User: The target is a DUF1883 domain-containing protein from Morganellaceae.

Target sequence: MPSVSHVLTREYLESETTLSITCSHQTNVLVMDDENYAAFKNDEPYDWIGGFSSVFPVRITVSTPGYWNIVFSLPDTLSSSEFDYVINKR

Starting minibinder sequence: NIVIMGNITIPRLKRILDVLAENATAEDLEEFLEAVEENREQYKDDPEEYEALIKEIEEEIEKRKQ

A model of the two together, with the target as the first chain:
């Protein structure tokens, strides 16, 4: 289990899809495949695209088609019920 | 374009607009407007609040075009 709370949405994305992501709060915005999401949950080494952002929208492009996990890693002081996001796929 | 925003309420969409207003370009706001318009059916029971949000987004876009 990860040591911090997160919000997850899992989406099928075509090759070279760009995500425009806006969040209600500064947060880590991480995009990863299922293997890496499993590692993330198990507190094992993992890879991701993205990172911490305080400026929105954030644009993230995936290069391979498939299901991707979009993970919003929230600070301890923020409840997932108070966190909002909007994602546009291009 | 396909938009992911779940069952977000209009007041919470206004919070997203407030975040965008800090640094977003007119193009970014036009993208957000498109997303909100694509989800119009979700807000059919609150037409006055929905149209007020649309107007607010349009005003922010107009500010950036002068």
């Amino acid at each position: 289990m990860p040591s911090v709370s997160h919000v997850l949405t899992r989406e099928y994305l075509e090759s070279e899809t760009t995500l425009s992501i806006t969040c209600s709060h500064q947060t880590n915005v991480l995009v990863m495949d299922d293997e890496n999401y499993a590692a993330f949950k198990n507190d094992e080494p993992y890879d991701w695209i993205g990172g911490f952002s305080s400026v929105f929208p954030v644009r993230i492009t995936v290069s391979t088609p498939g299901y991707w996990n979009i993970v919003f890693s929230l600070p301890d002081t923020l409840s997932s019920s108070e966190f909002d996001y909007v994602i546009n796929k291009r | 374009n396909i938009v992911i925003m779940g069952n977000i309420t209009i007041p919470r969409l206004k919070r997203i607009l407030d975040v965008l207003a800090e640094n977003a370009t007119a193009e970014d706001l036009e993208e957000f407007l498109e997303a909100v318009e694509e989800n119009r059916e979700q807000y059919k029971d609150d037409p006055e609040e929905y149209e007020a949000l649309i107007k607010e987004i349009e005003e922010e876009i107009e500010k950036r075009k002068q």

Expert: All structures and binding effects here are computational predictions, with no experimental measurements behind them.

User: What does I2S+R15K+A35I do to the starting binder?

Expert: This candidate outperforms it in silico and becomes the best design so far. On the binder's second helix, A35 only grazes target N88, whereas I35 rests against target V86 and N88. Strand residue S2 loses the backbone hydrogen bond to target K89, and K15, on the first helix, gives up arginine's bonds to target E82 and D84. The added hydrophobic contact may outweigh those losses, though no replacement is isolated.

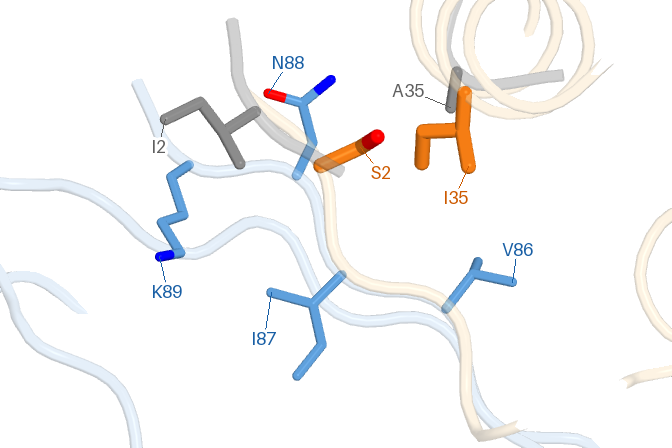
I2S and A35I beside target V86, I87, N88 and K89, with old side chains gray, new ones orange and target residues blue. The close-ups each come from a single predicted structure, whose polar contacts are dashed; the discussion ignores those that don't recur across predictions.

User: What about N1H+N23G on top of that?

Expert: It is expected to be a stronger binder, so both replacements carry forward. Terminal N1 skims target N88 and K89, while H1 lies against target R90. Loop residue G23 loses asparagine's contact with target V55. Nearby, binder L20 gains target F56 as binder I16 loses contacts. Glycine may let the loop settle differently, but the histidine could equally explain the gain.

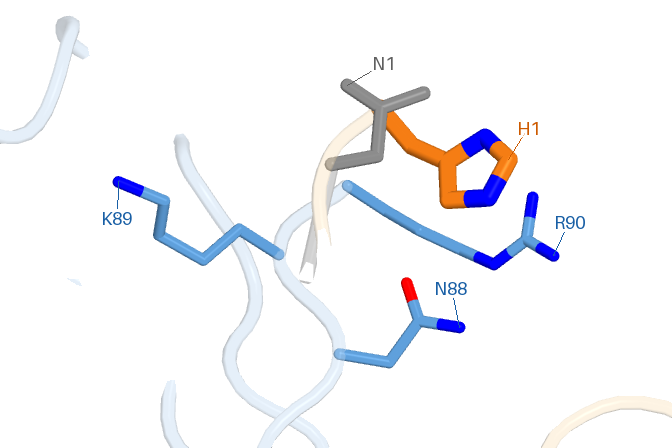
N1H near target N88, K89 and R90.

User: How does H1L+I4R+E31D fare?

Expert: By the model, it is far less likely to bind than the best design so far. L1 leaves target R90. Strand residue I4 lies across target E11, I87 and K89; R4 forms a salt bridge with E11 but loses K89. On the second helix, the shorter D31 keeps its salt bridge to target R90 but no longer reaches target S20 or R59. Any of these could contribute.

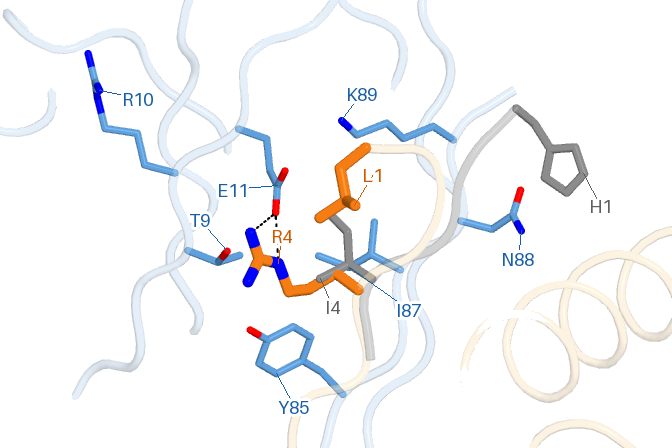
I4R and H1L near target E11, Y85, I87 and K89.

User: And I4K+I8L?

Expert: This underperforms by a wide margin in silico. K4 gains a hydrogen bond to target T9 and a salt bridge to target E11, but loses isoleucine's side-chain contacts with target I87 and K89. Loop residue L8 touches target D84, as I8 does. Polar bonds at an exposed site may be a poor trade for hydrophobic contact, though the change of shape at 8 could also matter.

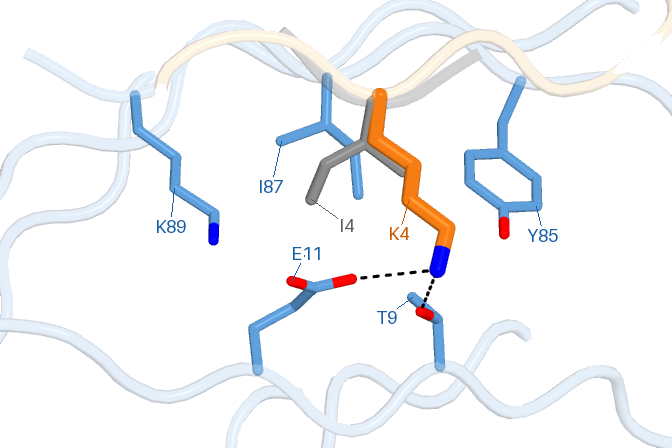
I4K near target T9, E11, I87 and K89.

User: What happens with I4F+E31Q?

Expert: A much weaker binder is expected. F4 keeps the same target partners as isoleucine. Neutral Q31, however, loses the hydrogen bond to target S20 and the salt bridges to target R59 and R90, and binder E34 also lets go of R90. Removing an acid from between the arginines is a plausible cause, although the bulkier ring cannot be cleared.

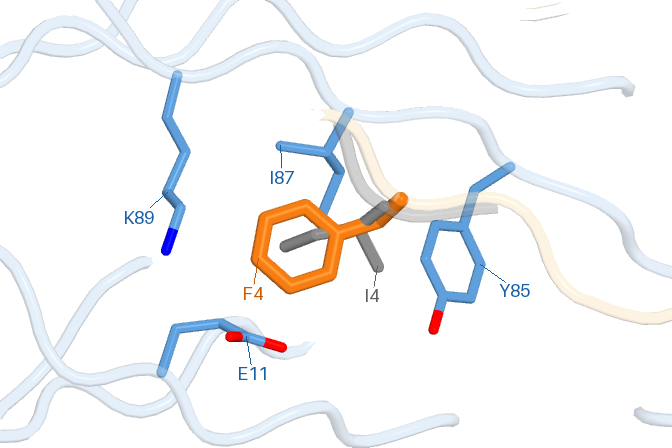
I4F near target E11, Y85, I87 and K89.

User: What does H1Q+S2I give?

Expert: It underperforms the best design so far in silico. Q1 touches target N88 instead of R90. I2 keeps the backbone bond that S2 now makes with target K89 and adds side-chain contact there. That addition is evidently not enough; perhaps the histidine is useful, or this strand end suits a polar residue.

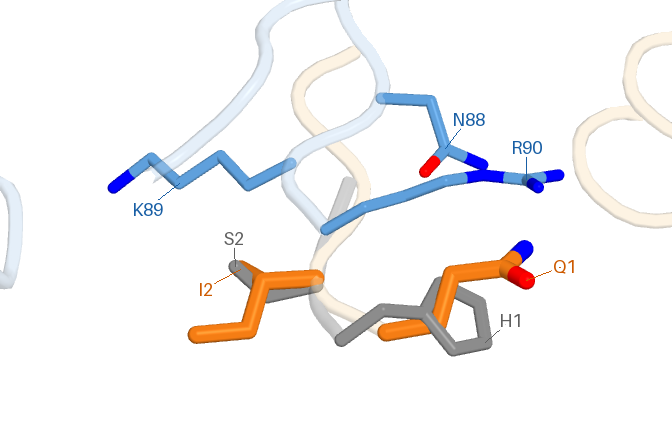
H1Q and S2I near target N88, K89 and R90.

User: How about V3L+I4L?

Expert: The model makes this less likely to bind. L3 takes over much of I4's role, touching target E11 and I87 and bonding to the I87 backbone, while L4 moves to target V86. The binder's strand appears to slip by a residue. Valine and isoleucine branch close to the backbone and favor strands, which may help hold the original alignment.

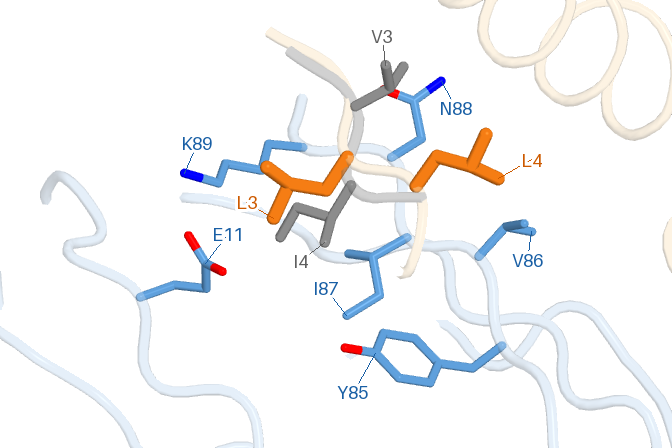
V3L and I4L near target E11, V86 and I87.

User: What comes of I8M+R12H?

Expert: It underperforms heavily in silico. M8 loses contact with target D84. From the first helix, R12 forms a salt bridge with D84 and hydrogen bonds to the backbone of target S81 and E82; H12 reaches only D84. Histidine is shorter and mostly uncharged, so it probably cannot span this acidic patch. Binder E31 also loses target S20 and R59.

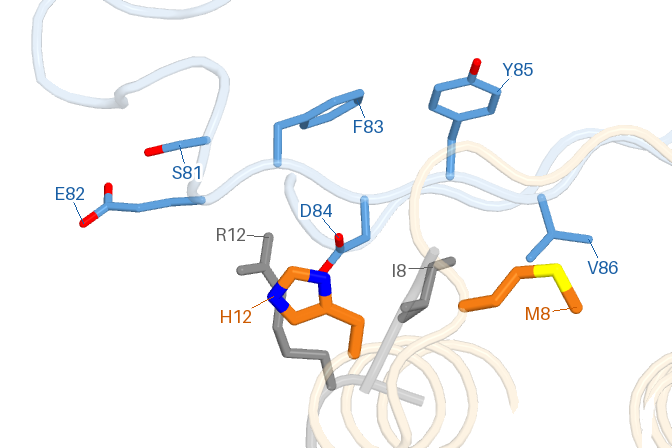
R12H and I8M near target S81, E82 and D84.

User: And N39Q+Q42R?

Expert: This one is more likely to bind, by the model, and becomes the best design so far. Both positions lie on the second helix, with no steady target contact before or after. Elsewhere, binder E31 and I35 gain contacts with target N88, while binder F32 loses target V86. The contacts do not clearly explain the result; glutamine's greater helix preference might contribute indirectly.

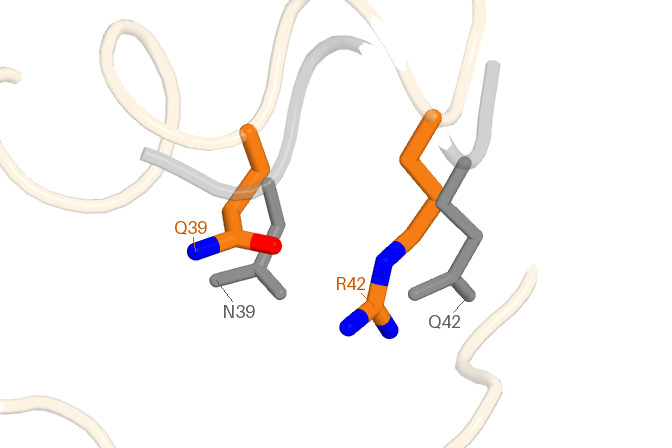
N39Q and Q42R, with no target residue close enough to be drawn.

User: What is the effect of I8A+A21K?

Expert: It is expected to be a far weaker binder. A8 hardly reaches target D84, where I8 sits snugly, and binder M5 loses target V86. Position 21, on the first helix, has no steady target contact either way. That points toward position 8, where isoleucine may brace the loop, although an indirect effect of the lysine remains possible.

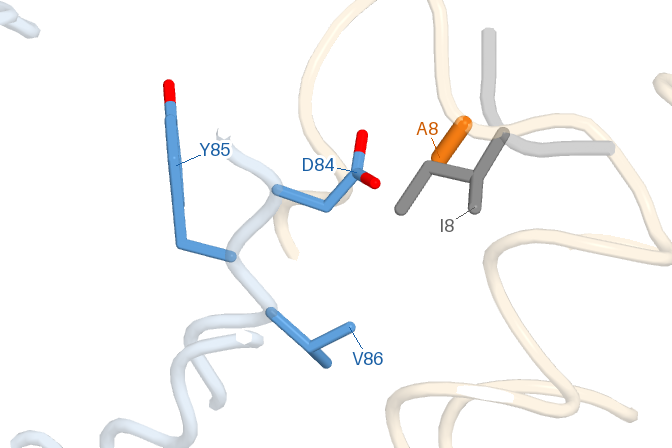
I8A near target D84, Y85 and V86.

User: How does G23F+A24V+E31D compare?

Expert: In silico, it underperforms the best design so far substantially. In the binder's loop, F23 gains contact with target V55, and V24 stays as peripheral as alanine. D31 loses the bonds to target S20, R59 and N88 and only brushes R90. Binder L20 also loses target F56. The shorter acid, a crowded loop or both could be responsible.

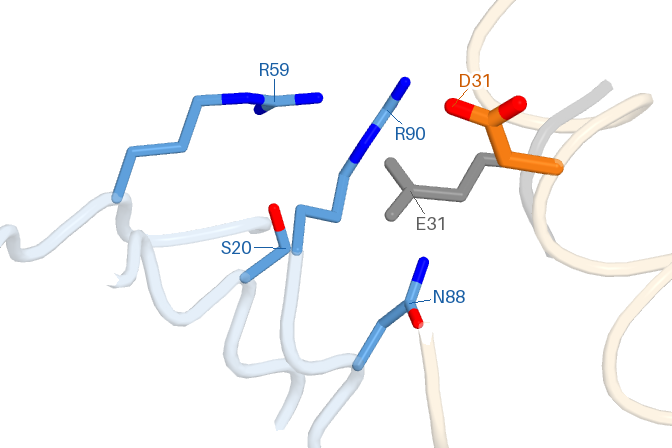
E31D near target S20, R59, N88 and R90.

User: What about I4W+E31L?

Expert: Binding is much less likely, by the model. W4 stays paired with target I87 but loses target E11 and K89 despite its size. L31 touches target N88, yet cannot make glutamate's hydrogen bonds or salt bridges. A hydrocarbon side chain seems poorly suited to that charged patch, though both sites deteriorate together.

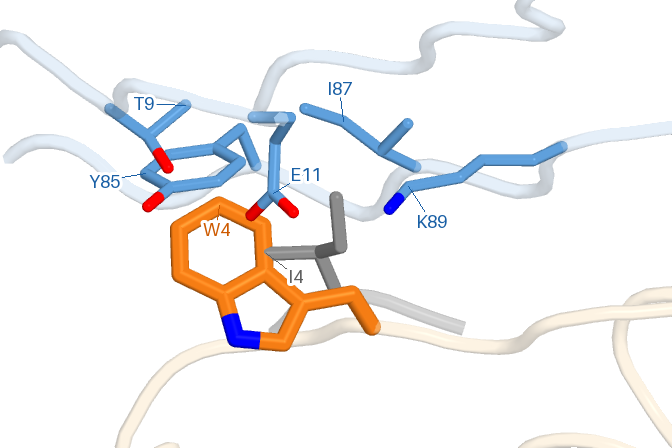
I4W near target E11, Y85, I87 and K89.

User: And S2T+D28Q?

Expert: It performs about the same in silico, so the best design so far stays. T2 keeps the backbone bond to target K89 and adds side-chain contact. On the second helix, Q28 still touches target P57 but loses aspartate's salt bridge to target R59. That bridge may be dispensable, unless threonine offsets its loss.

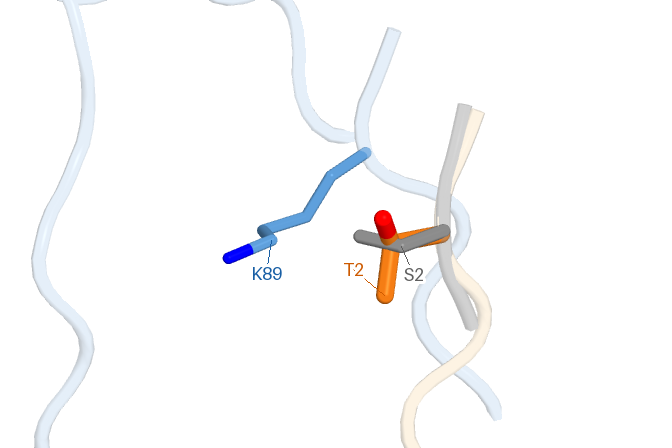
S2T beside target K89.

User: What does R12Q+I16M+D28N do?

Expert: The expectation is a weaker binder. On the first helix, I16 touches only target S24, while M16 also reaches target T22, C23, D84, Y85 and V86. Q12 hydrogen bonds to target D84 but loses the salt bridge and the hold on target S81 and E82. N28 loses target R59. Since Q28 seems tolerated, losing the arginine is the likelier cost, and methionine's wider contact does not rescue the candidate.

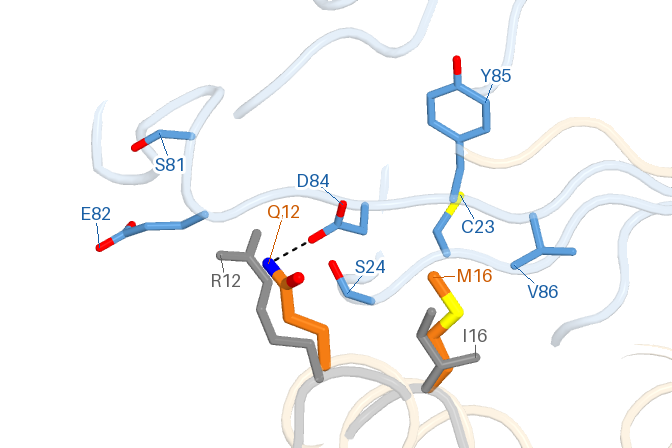
I16M and R12Q near target C23, S24, E82, D84 and V86.

User: How does A24G+E31R turn out?

Expert: It underperforms in silico. Binder position 24 remains at the fringe of target F56 and P57. R31 keeps a hydrogen bond to target N88 but loses target S20, R59 and R90. A positive charge near those arginines is presumably unfavorable, and the extra glycine may also loosen the loop.

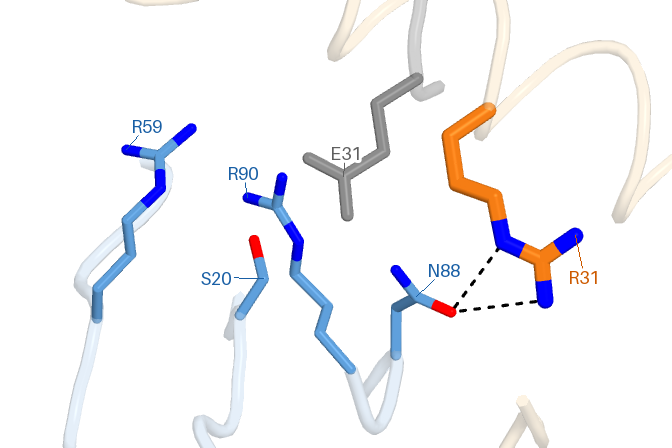
E31R near target S20, R59, N88 and R90.

User: What about A24T+E31Y+I35L?

Expert: By the model, this is far less likely to bind. T24 makes only glancing contact with target P57. Y31 leans against target R90 but loses glutamate's polar bonds, and L35 keeps target V86 while losing N88. The second helix seems to lose much of its grip, though the blame cannot be divided.

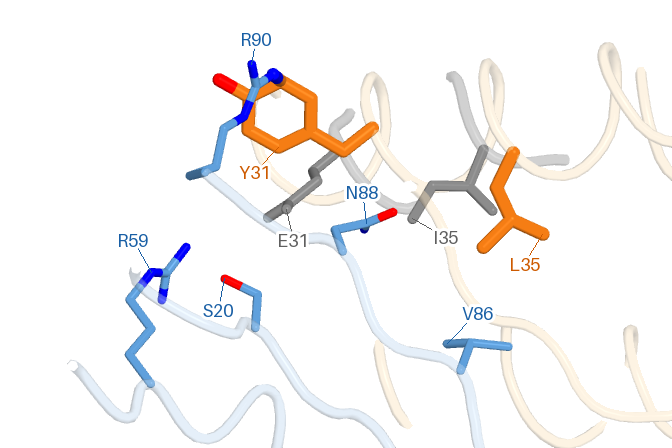
E31Y and I35L near target S20, R59, V86, N88 and R90.

User: And I8F+I16V+E31W?

Expert: It is expected to be a much weaker binder. The model cannot place it reliably on the target, so there are no new contacts to interpret. Originally, I8 touches target D84, I16 touches target S24, and E31 bridges target R59 and R90. Large rings at 8 and 31 may disrupt that fit, but this is conjecture.

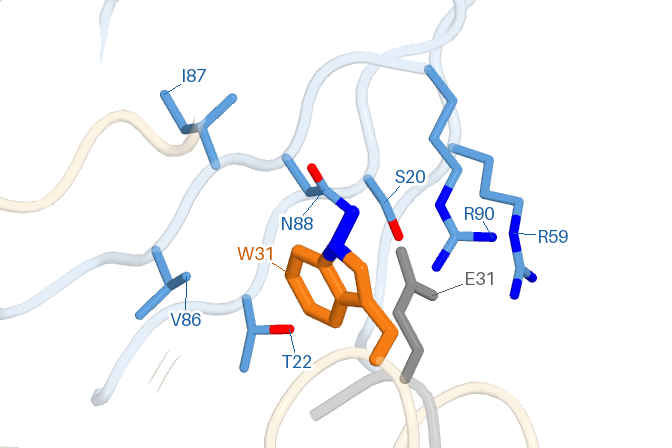
E31W near target S20, R59, N88 and R90.

User: What happens with S2Q+K15H+E31D?

Expert: It is about as likely to bind, by the model, and is not carried forward. Q2 adds a hydrogen bond and side-chain contact to target K89. K15, which now hydrogen bonds to target H25, gives way to a histidine that bonds to the target S24 backbone. D31 retains only the salt bridge to target R90. Aspartate can thus be tolerated, perhaps with compensation here, so it need not explain the earlier losses by itself.

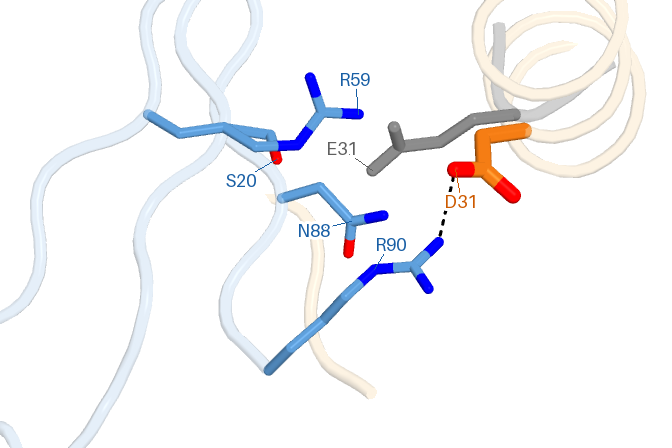
E31D near target S20, R59, N88 and R90.

User: How does R12M+D28N fare?

Expert: This candidate underperforms the best design so far in silico. M12 still lies along target E82 and D84 but loses arginine's hydrogen bonds and salt bridge. N28 keeps target P57 and loses R59. Length alone seems insufficient at 12, although D28N may share the cost.

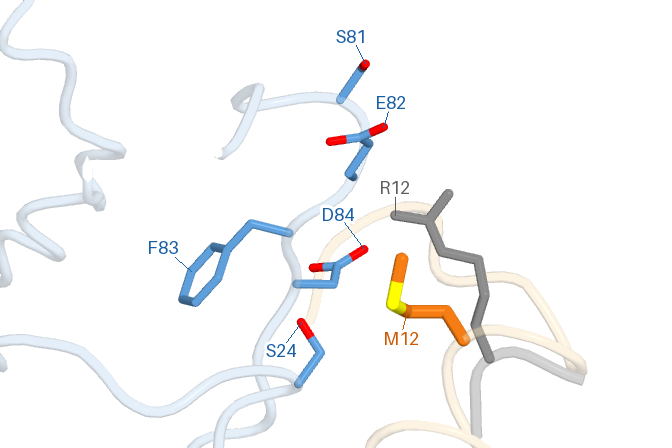
R12M near target S81, E82 and D84.

User: Which design is best overall, and what does this target want?

Expert: The best combines I2S+R15K+A35I, N1H+N23G and N39Q+Q42R. It far outperforms the start in silico, with a confidently predicted interface.

Final sequence: HSVIMGNITIPRLKKILDVLAEGATAEDLEEFLEIVEEQRERYKDDPEEYEALIKEIEEEIEKRKQ

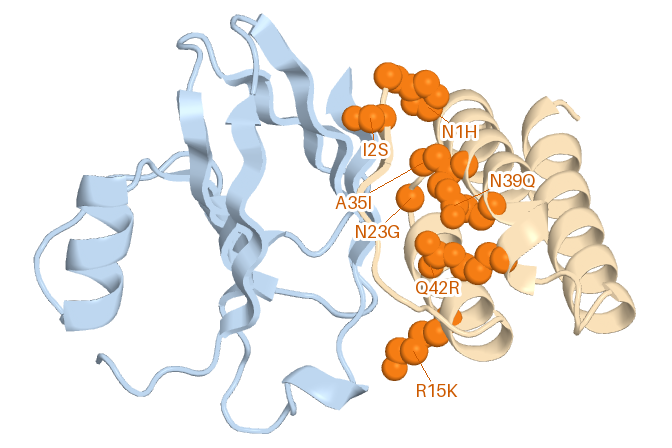
The whole final complex, with the target pale blue, the binder pale orange and side chains that differ from the start as orange spheres.

The predictions favor a binder strand paired with target I87 and K89, with isoleucine at binder position 4 and a polar residue at 2. In the following loop, they favor keeping M5 against target V86 and I8 against target D84. On the first helix, they favor arginine at 12, whose charge and reach suit target S81, E82 and D84, with hydrophobic I16, V19 and L20 covering target T22, S24 and F56.

On the second helix, the predictions favor an acid at 31, with glutamate reaching both target R59 and R90, and isoleucine at 35 against target V86 and N88. Binder D28 and E34 add salt bridges to those arginines, though D28 appears less important. Binder positions 2 and 15 seem to allow some variety.

The changes to avoid are replacing I4, I8 or R12 and removing the negative charge at 31. Every candidate that does so is predicted to be weaker, even when it gains contacts elsewhere. Because the replacements always come in groups, these preferences are inferences from recurring patterns.